Fitting a nanobody to a helical face of a DUF1492 protein

A protein surface that mixes charged and oily side chains asks for several kinds of chemistry at once. A binder must cover the nonpolar patches, pair with acids and bases, and avoid burying a charge without a partner. Here such a surface, built mostly from helices, belongs to a DUF1492 domain-containing protein from Holdemania, and the binder is a nanobody.

The target sequence, which may be a single domain of the protein, is: MNKPLKCREQEGVIRYLTQCYRKSCQRLKLHRFLTPEKKQEHKDQQQCDELTVALYESALEAMPETYREIIVREFLDESADGWFYNYYTKSTFYRLRQRAIHEFMDCLNV

The starting nanobody is: EVQLVESGGGVVQPGGSLRLSCVASRIFIILRDMAWYRQTPGNQRDWLATITSSGSTNYADSVKGRFTVSRDNAKNTVYLQMNSLRPEDTALYYCRDGLFAYWGQGTLVTVSS

Predicted starting complex, target first:
């Protein structure tokens, strides 16, 4: 990236990439049940989905654990509304959330 | 190098209990179905239990009511609680990722008096 993304733009990107990750996981799950003929027919899509999953999970793996948990709970875990109230003040949480989003974006940039 | 590492196997008397663990690395189980299998020498791996990403479970008839699969997404770990163990449960136990079909190395369970 030649210019840093604004916080709002970064959040939009991570939401989009998270949706791509979810869709790739869903397609890979269904791909397992195809006949060998159909598996060969969809090979390019499968390889693209495997790459999508690998890139997303590698970014999560590269993050500090605290930031990783924030990304997972905020973007992946649909049941976790309000999860942070037992751990952080609201102001501290939103500061850490922005740092976690930034760290995720940094892990994706080469 | 995705790894699934099973542990918790051992030697136990009939009627005993064991809890197996499967810890994943380099993948995240939160969006994945996970399963347990077992294998005796000279046989194919037999499916035992599946736990979906949402937490729903399904079991083979041979273990239903005795085995319980569970998951802890924060620890990236799947468990198999095995109760009322029988000599025919003696096998190498594997966990399996439902997305890429990775296997672990297995953990040995021996049920003998």
């Amino acid at each position: 990236m030649n210019k840093p993304l604004k916080c709002r733009e970064q959040e939009g990107v991570i939401r989009y990439l998270t949706q791509c990750y979810r869709k790739s996981c869903q397609r890979l799950k269904l791909h397992r049940f195809l006949t060998p003929e159909k598996k060969q027919e969809h090979k390019d899509q499968q390889q693209c989905d495997e790459l999508t999953v690998a890139l997303y999970e590698s970014a999560l793996e590269a993050m500090p654990e605290t930031y990783r948990e924030i990304i997972v709970r905020e973007f992946l875990d649909e049941s976790a509304d309000g999860w942070f109230y037992n751990y952080y003040t609201k102001s501290t949480f939103y500061r850490l959330r922005q740092r976690a989003i930034h760290e995720f974006m940094d892990c994706l940039n080469v | 190098e995705v790894q699934l590492v099973e542990s918790g196997g051992g030697v136990v008397q009939p009627g005993g209990s064991l809890r197996l663990s499967c810890v994943a690395s380099r993948i995240f189980i939160i969006l994945r179905d996970m399963a347990w299998y077992r294998q005796t020498p000279g046989n194919q791996r037999d499916w035992l239990a599946t736990i979906t990403s949402s937490g729903s479970t399904n079991y083979a008839d041979s273990v239903k009511g005795r085995f319980t699969v569970s998951r802890d997404n924060a620890k990236n770990t799947v468990y198999l609680q095995m109760n009322s163990l029988r000599p025919e449960d003696t096998a190498l136990y594997y966990c399996r990722d439902g997305l890429f079909a990775y296997w672990g190395q297995g953990t040995l369970v021996t049920v003998s008096s």

All structures and changes in binding described here are computed, not measured. Numbering runs sequentially along each chain and follows no antibody scheme.

The starting design engages the target through its CDR1 and CDR3 loops. In CDR1, Phe28 and Leu31 supply nonpolar contact, while Arg32 and Asp33 form salt bridges. In CDR3, Gly98, Leu99 and Phe100 line a neighbouring part of the site. Both chains have an arginine at position 32, so its owner is always named. Each candidate is made from the current lead, the best design so far, and compared with it. The starting design is the first lead.

The first candidate changes Leu31 to Ile in CDR1 and is predicted to weaken binding. Leucine lies against the target's Tyr21, Arg22 and Cys25, whereas the variant cannot be placed reliably on the target. The two side chains are isomers, but isoleucine branches next to the backbone, a shape that may suit this patch less well. The lead keeps leucine.

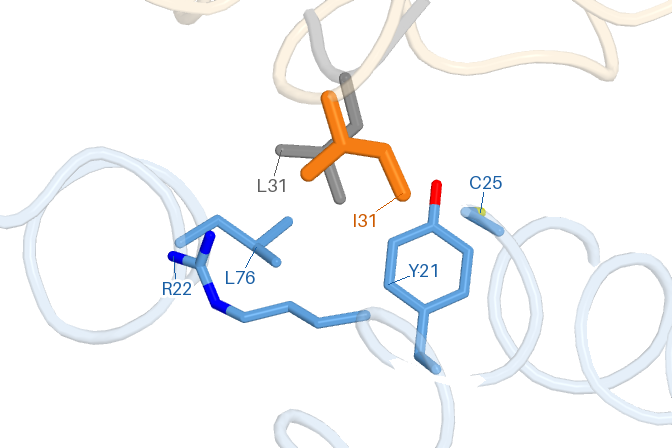
Leu31 to Ile beside the target's Tyr21, Arg22, Cys25 and Leu76, with the old side chain gray, the new one orange and target residues blue. Throughout, dashed lines are the polar contacts of just the one model drawn; only those that persist from model to model count as bonds in the text.

With Gly98 changed to Gln in CDR3, predicted binding is weaker. The glycine backbone forms a hydrogen bond to the target's Arg32, and with glutamine the model finds no dependable arrangement of the complex. Glycine takes little room and allows backbone angles that other residues resist, and either property could matter here. The substitution is dropped.

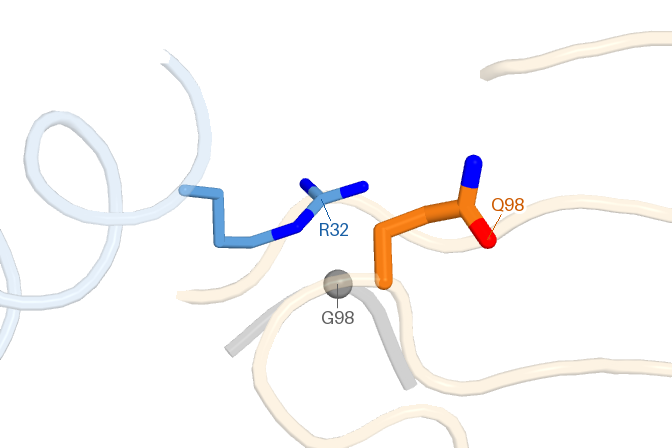
Gly98 to Gln, shown with the target's Arg32.

Changing Gly98 to Tyr is also predicted to weaken binding. An aromatic ring can stack against arginine, but no trustworthy complex emerges to show such a contact replacing the backbone hydrogen bond to the target's Arg32. That two quite different side chains fare alike suggests a need for glycine itself, and it stays.

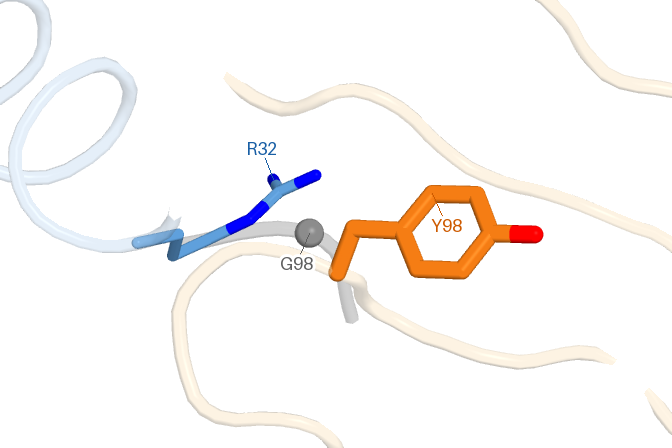
Gly98 to Tyr next to the target's Arg32.

The next candidate takes Phe28 to Asn in CDR1, and its predicted binding is weaker. The phenylalanine ring rests among the target's Glu57, Leu60, Glu61 and Arg68, while the variant's position is uncertain. Charged side chains have nonpolar stems, which together with a leucine can cradle a ring. Small, polar asparagine probably covers too little of that surface, and Phe28 remains.

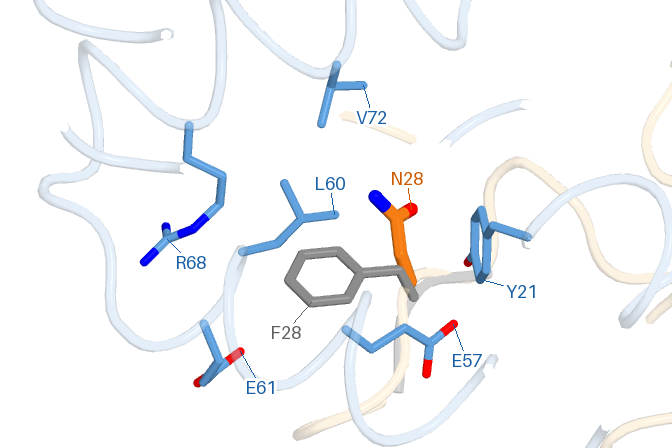
Phe28 to Asn, laid onto the earlier design's pose among the target's Tyr21, Glu57, Leu60, Glu61, Arg68 and Val72.

Combining Arg26 to Asn with Asp33 to Phe, both in CDR1, is predicted to weaken binding. In the lead, Arg26 only grazes the target's Glu57 and Glu61, and Asp33 forms a salt bridge with the target's Lys29. The variant has no well-defined placement. Each substitution removes a charge near an opposite one, so either could be responsible, and neither is kept.

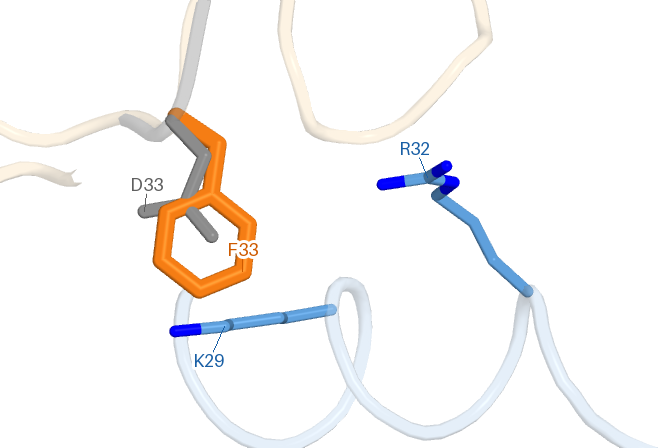
Asp33 to Phe, laid onto the earlier design's pose near the target's Lys29 and Arg32.

When Ile30 is changed to Val in CDR1, predicted binding is much stronger. Isoleucine makes only glancing contact with the target's Val72, whereas valine settles against the target's Leu76 and Asp77. The nanobody's framework residue Asn73 also comes into contact with that aspartate. Valine is shorter by one carbon, and the trim plausibly lets the loop and nearby framework seat more closely. This candidate becomes the current lead.

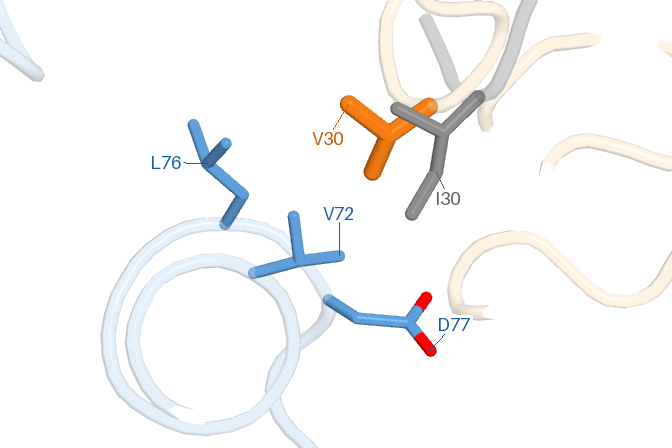
Ile30 to Val with the target's Val72, Leu76 and Asp77.

Arg26 to Phe in CDR1, together with Leu99 to Asp in CDR3, is predicted to weaken binding greatly. In the current lead, Arg26 leans on the target's Glu61 and Leu99 nestles among the target's Cys25, Leu28 and Lys29. The variant yields no credible complex. Burying a carboxylate in place of leucine could be costly even near a lysine, but the change at position 26 may contribute too. Both are set aside.

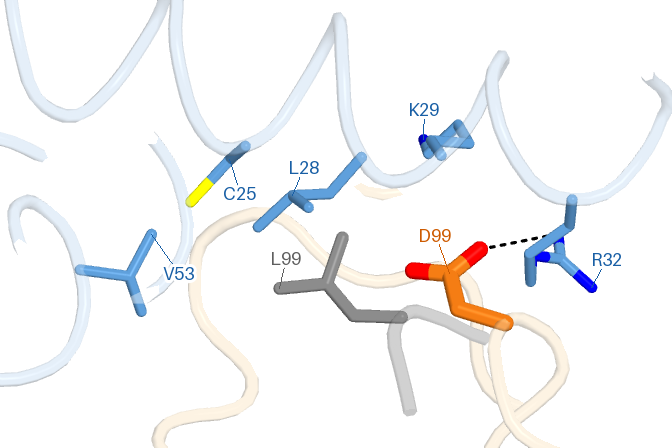
Leu99 to Asp among the target's Cys25, Leu28, Lys29, Arg32 and Val53.

A candidate pairing Asp33 to His with Leu99 to Ile has much weaker predicted binding. Histidine cannot supply the negative charge that pairs with the target's Lys29, and isoleucine reshapes the side chain lying beside that same lysine, Cys25 and Leu28. With no reliable model of the complex, the two effects cannot be separated. The lead is unchanged.

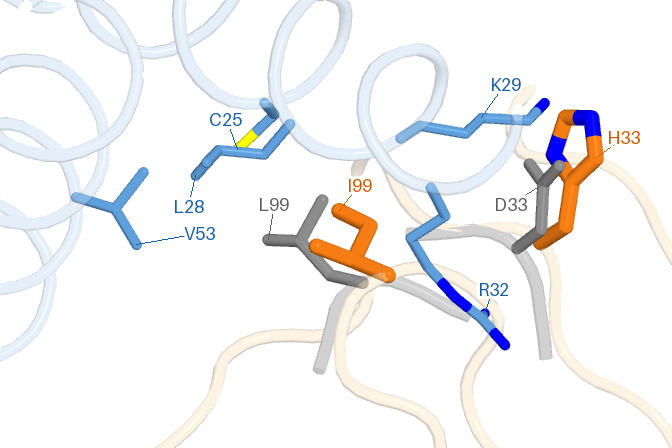
Leu99 to Ile and Asp33 to His, with the target's Cys25, Leu28, Lys29, Arg32 and Val53.

Made alone, Asp33 to Phe is predicted to weaken binding sharply. Phenylalanine cannot form the salt bridge to the target's Lys29, and the nanobody no longer finds a convincing position. This isolates a substitution seen earlier in a pair, and suggests that an acid suits this basic patch far better than a bulky, neutral ring. Asp33 is retained.

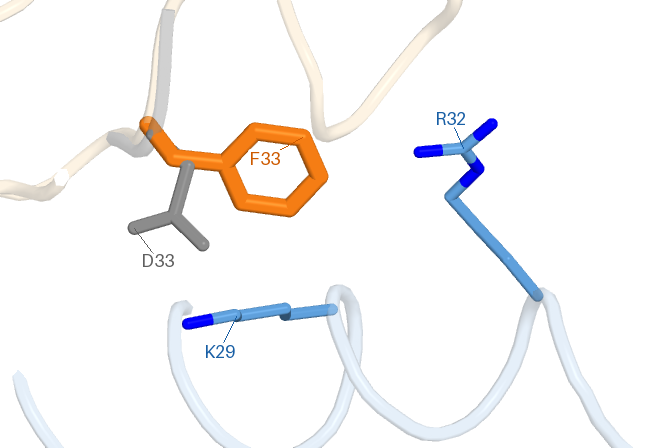
Asp33 to Phe beside the target's Lys29 and Arg32.

With the nanobody's Arg32 changed to Gln and Leu99 to Ser, predicted binding is far weaker. The arginine forms a salt bridge to the target's Glu57, which neutral glutamine cannot reproduce, and serine offers little of leucine's nonpolar bulk to the target's Cys25, Leu28 and Lys29. The variant's placement is unresolved, and either loss might explain the result. Neither substitution goes forward.

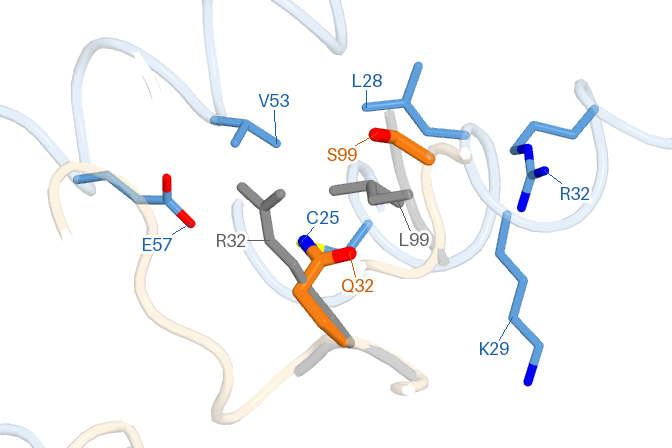
Leu99 to Ser and the nanobody's Arg32 to Gln, laid onto the earlier design's pose with the target's Cys25, Leu28, Lys29, Arg32, Val53 and Glu57.

Changing Leu31 to Tyr is predicted to strengthen binding. In the current lead, leucine touches the target's Tyr21, Arg22, Cys25 and Leu76. Tyrosine keeps all of these and adds hydrogen bonds to Arg22 and to the backbone of Leu76. Elsewhere, the backbone of the nanobody's Phe28 gains a hydrogen bond to the target's Glu57, while Val30 loses contact with the target's Asp77 and Phe100 with its Val53. A ring with a polar tip seems well matched to a nonpolar patch edged by hydrogen-bonding groups. This candidate takes over as the current lead.

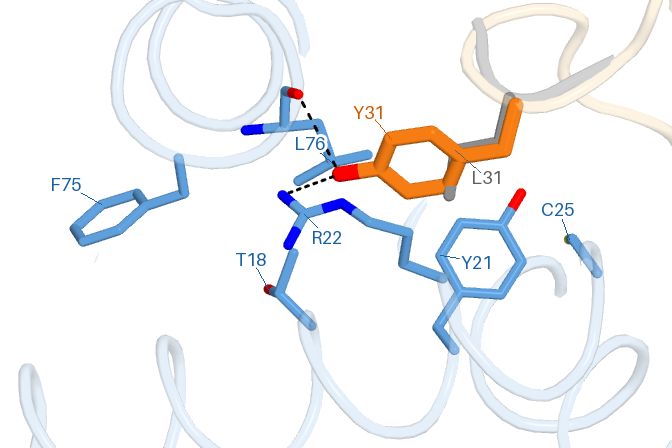
Leu31 to Tyr among the target's Thr18, Tyr21, Arg22, Cys25, Phe75 and Leu76.

For Arg26 to Lys in CDR1 with Ala101 to Gly in CDR3, predicted binding is stronger. Arginine in this lead merely brushes the target's Glu57 and Glu61, whereas lysine keeps the positive charge and lies against Glu61. Position 101 has no lasting target contact as either residue. The nanobody's Arg96 also stops sitting close to the target's Arg32, which should ease repulsion between like charges. Glycine might allow that shift by loosening CDR3, but neither substitution can be credited alone. Both are carried into the current lead.

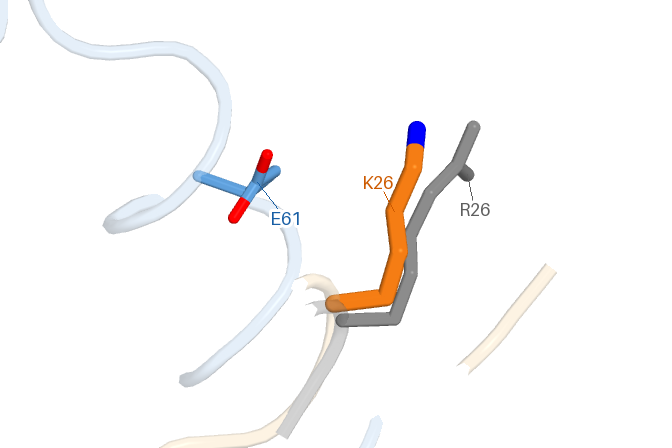
Arg26 to Lys next to the target's Glu61.

Taking Tyr31 to Ile is predicted to weaken binding substantially. Isoleucine still touches the target's Tyr21, Arg22 and Cys25, but it loses the contact with Leu76 and the hydrogen bonds that tyrosine makes. A salt bridge between the nanobody's framework Lys75 and the target's Glu69 disappears as well. Nonpolar contact alone appears insufficient to get the most from this position, and tyrosine stays.

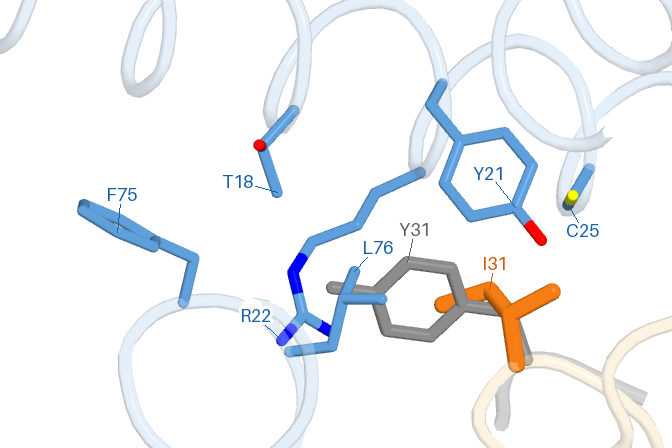
Tyr31 to Ile with the target's Thr18, Tyr21, Arg22, Cys25, Phe75 and Leu76.

Gly98 to Trp gives weaker predicted binding. The backbone hydrogen bond to the target's Arg32 gives way to faint contact with that arginine and the target's Phe33. The nanobody's Leu99 loses touch with the target's Cys25, and its Arg96 moves back near the target's Arg32. The large ring seems to disturb CDR3 while gaining little, consistent with the preference for glycine over glutamine and tyrosine. The lead keeps Gly98.

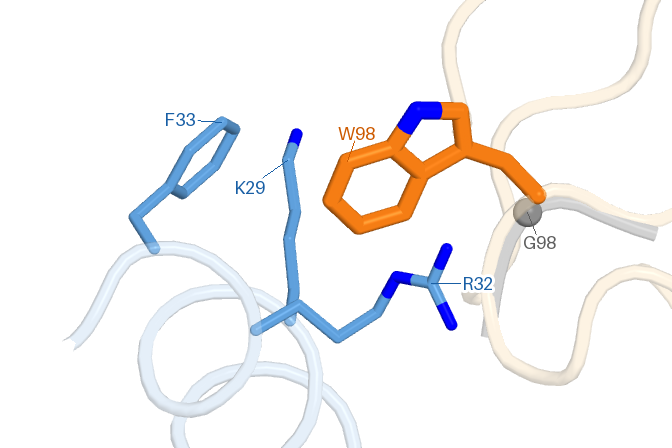
Gly98 to Trp near the target's Lys29, Arg32 and Phe33.

A candidate with Tyr31 to Leu and, in CDR3, Phe100 to Pro is predicted to bind far more weakly, and its position on the target is unclear. Returning to leucine gives up tyrosine's hydrogen bonds to the target's Arg22 and Leu76. Proline removes the ring that lies against the target's Leu28 and Glu50, and it also constrains the backbone. Both changes could contribute, and both are discarded.

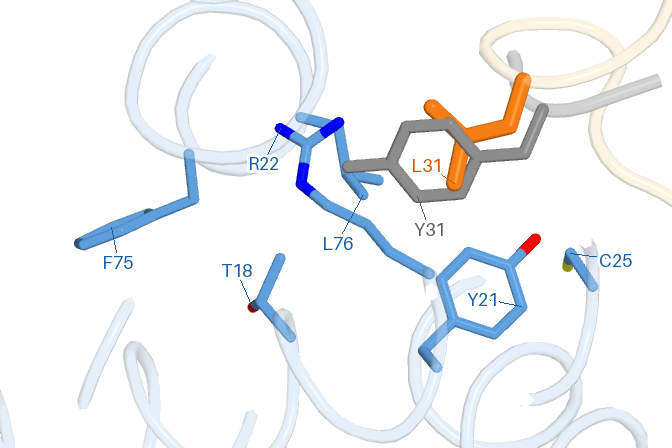
Tyr31 to Leu among the target's Thr18, Tyr21, Arg22, Cys25, Phe75 and Leu76.

Tyr31 to Ile combined with Phe100 to Leu is predicted to weaken binding greatly. Isoleucine retains only the target's Tyr21 and Cys25 as partners. Leu100 skims the target's Arg32 and Glu50, where phenylalanine sits firmly against Leu28 and Glu50. The nanobody's Lys75 loses its salt bridge to the target's Glu69, and its Arg96 again approaches the target's Arg32. Since Ile31 alone causes a large predicted loss, the cost of Leu100 remains unknown. The current lead stands.

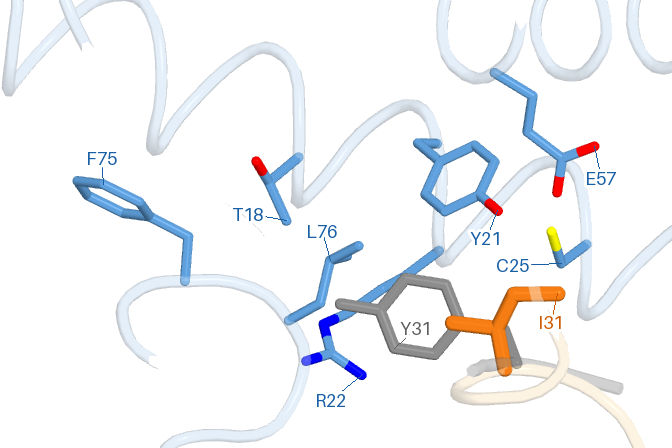
Tyr31 to Ile with the target's Thr18, Tyr21, Arg22, Cys25, Glu57, Phe75 and Leu76.

When Phe28 is changed to Glu and Leu99 to Val, predicted binding is much weaker, and no reliable complex is found. Glutamate would replace a well-seated ring with a negative charge close to the target's Glu57 and Glu61. Valine has less reach than leucine toward the target's Cys25, Leu28 and Lys29. Repulsion and poorer filling are both plausible causes, and neither substitution is adopted.

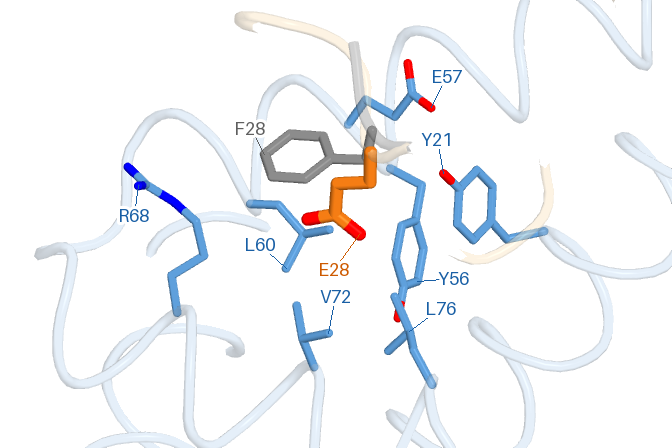
Phe28 to Glu, laid onto the earlier design's pose among the target's Tyr21, Tyr56, Glu57, Leu60, Arg68, Val72 and Leu76.

Val30 to Ala with Phe100 to Trp is predicted to weaken binding by a wide margin. Alanine may be too short to maintain valine's contact with the target's Leu76 and Asp77, and tryptophan may be too large for the space beside the target's Leu28 and Glu50. The variant's placement is too uncertain to tell which matters. Val30 and Phe100 remain.

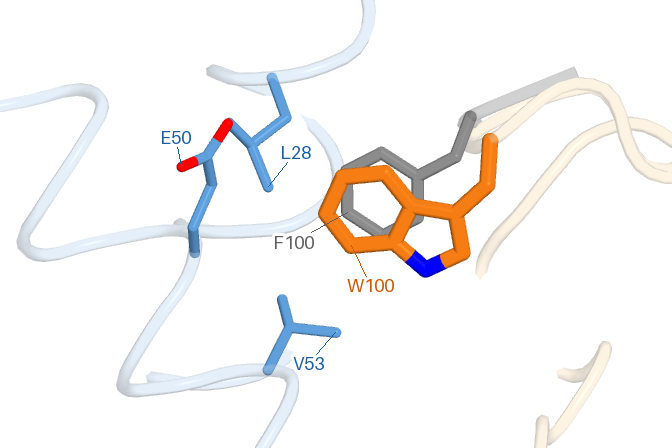
Phe100 to Trp beside the target's Leu28, Glu50 and Val53.

Changing Ile27 to Val in CDR1 leaves predicted binding essentially unchanged. Either side chain just grazes the target's Glu57. The same trim that has a large predicted effect at position 30 brings no new contact here, so its value evidently depends on the surroundings. The lead keeps isoleucine.

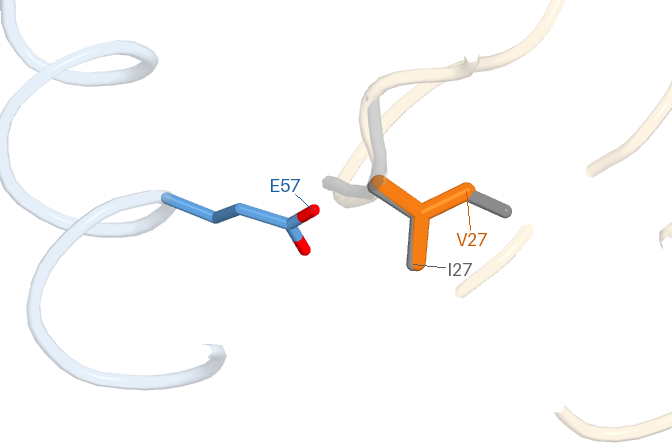
Ile27 to Val next to the target's Glu57.

The best design overall carries Arg26 to Lys, Ile30 to Val, Leu31 to Tyr and Ala101 to Gly. Its predicted binding is much stronger than that of the starting nanobody, and its interface is modelled with confidence.

Its sequence is: EVQLVESGGGVVQPGGSLRLSCVASKIFIVYRDMAWYRQTPGNQRDWLATITSSGSTNYADSVKGRFTVSRDNAKNTVYLQMNSLRPEDTALYYCRDGLFGYWGQGTLVTVSS

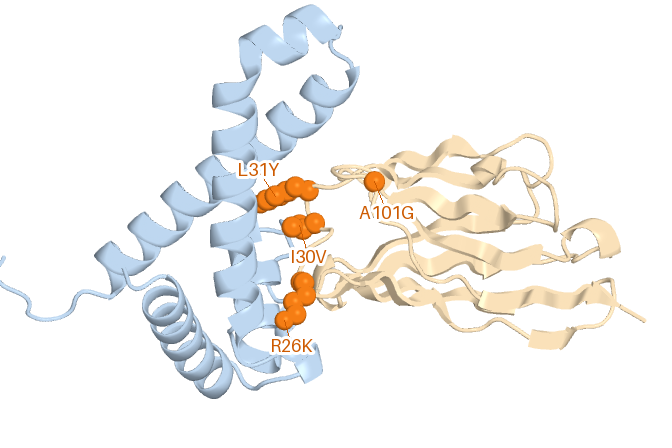
The whole final complex, with the target pale blue, the nanobody pale orange and the side chains that differ from the start as orange spheres.

Against this target, the predictions favor a CDR1 with closely fitted side chains. Position 28 suits a phenylalanine ring between the target's Leu60 and the surrounding charged residues. Position 30 suits compact valine beside the target's Leu76 and Asp77. Position 31 does best with tyrosine, which combines nonpolar contact with hydrogen bonds to the target's Arg22 and Leu76 backbone. The nanobody's Asp33 and Arg32 supply opposite charges for the target's Lys29 and Glu57, with firmer evidence for the aspartate. The framework adds support, as Asn73, Ala74 and Lys75 meet the target's Asp77, Arg73 and Glu69, respectively.

In CDR3, the predictions favor glycine at 98, with its backbone bonded to the target's Arg32, followed by nonpolar Leu99 and Phe100 around the target's Leu28. Those two are only ever changed alongside other positions, so their individual importance is less certain, as is the separate value of Lys26 and Gly101. The predictions argue against isoleucine at 31, a small polar residue at 28, a bulky neutral one at 33 and sizeable side chains at 98. More tentatively, they favor keeping the nanobody's Arg96 away from the like charge of the target's Arg32.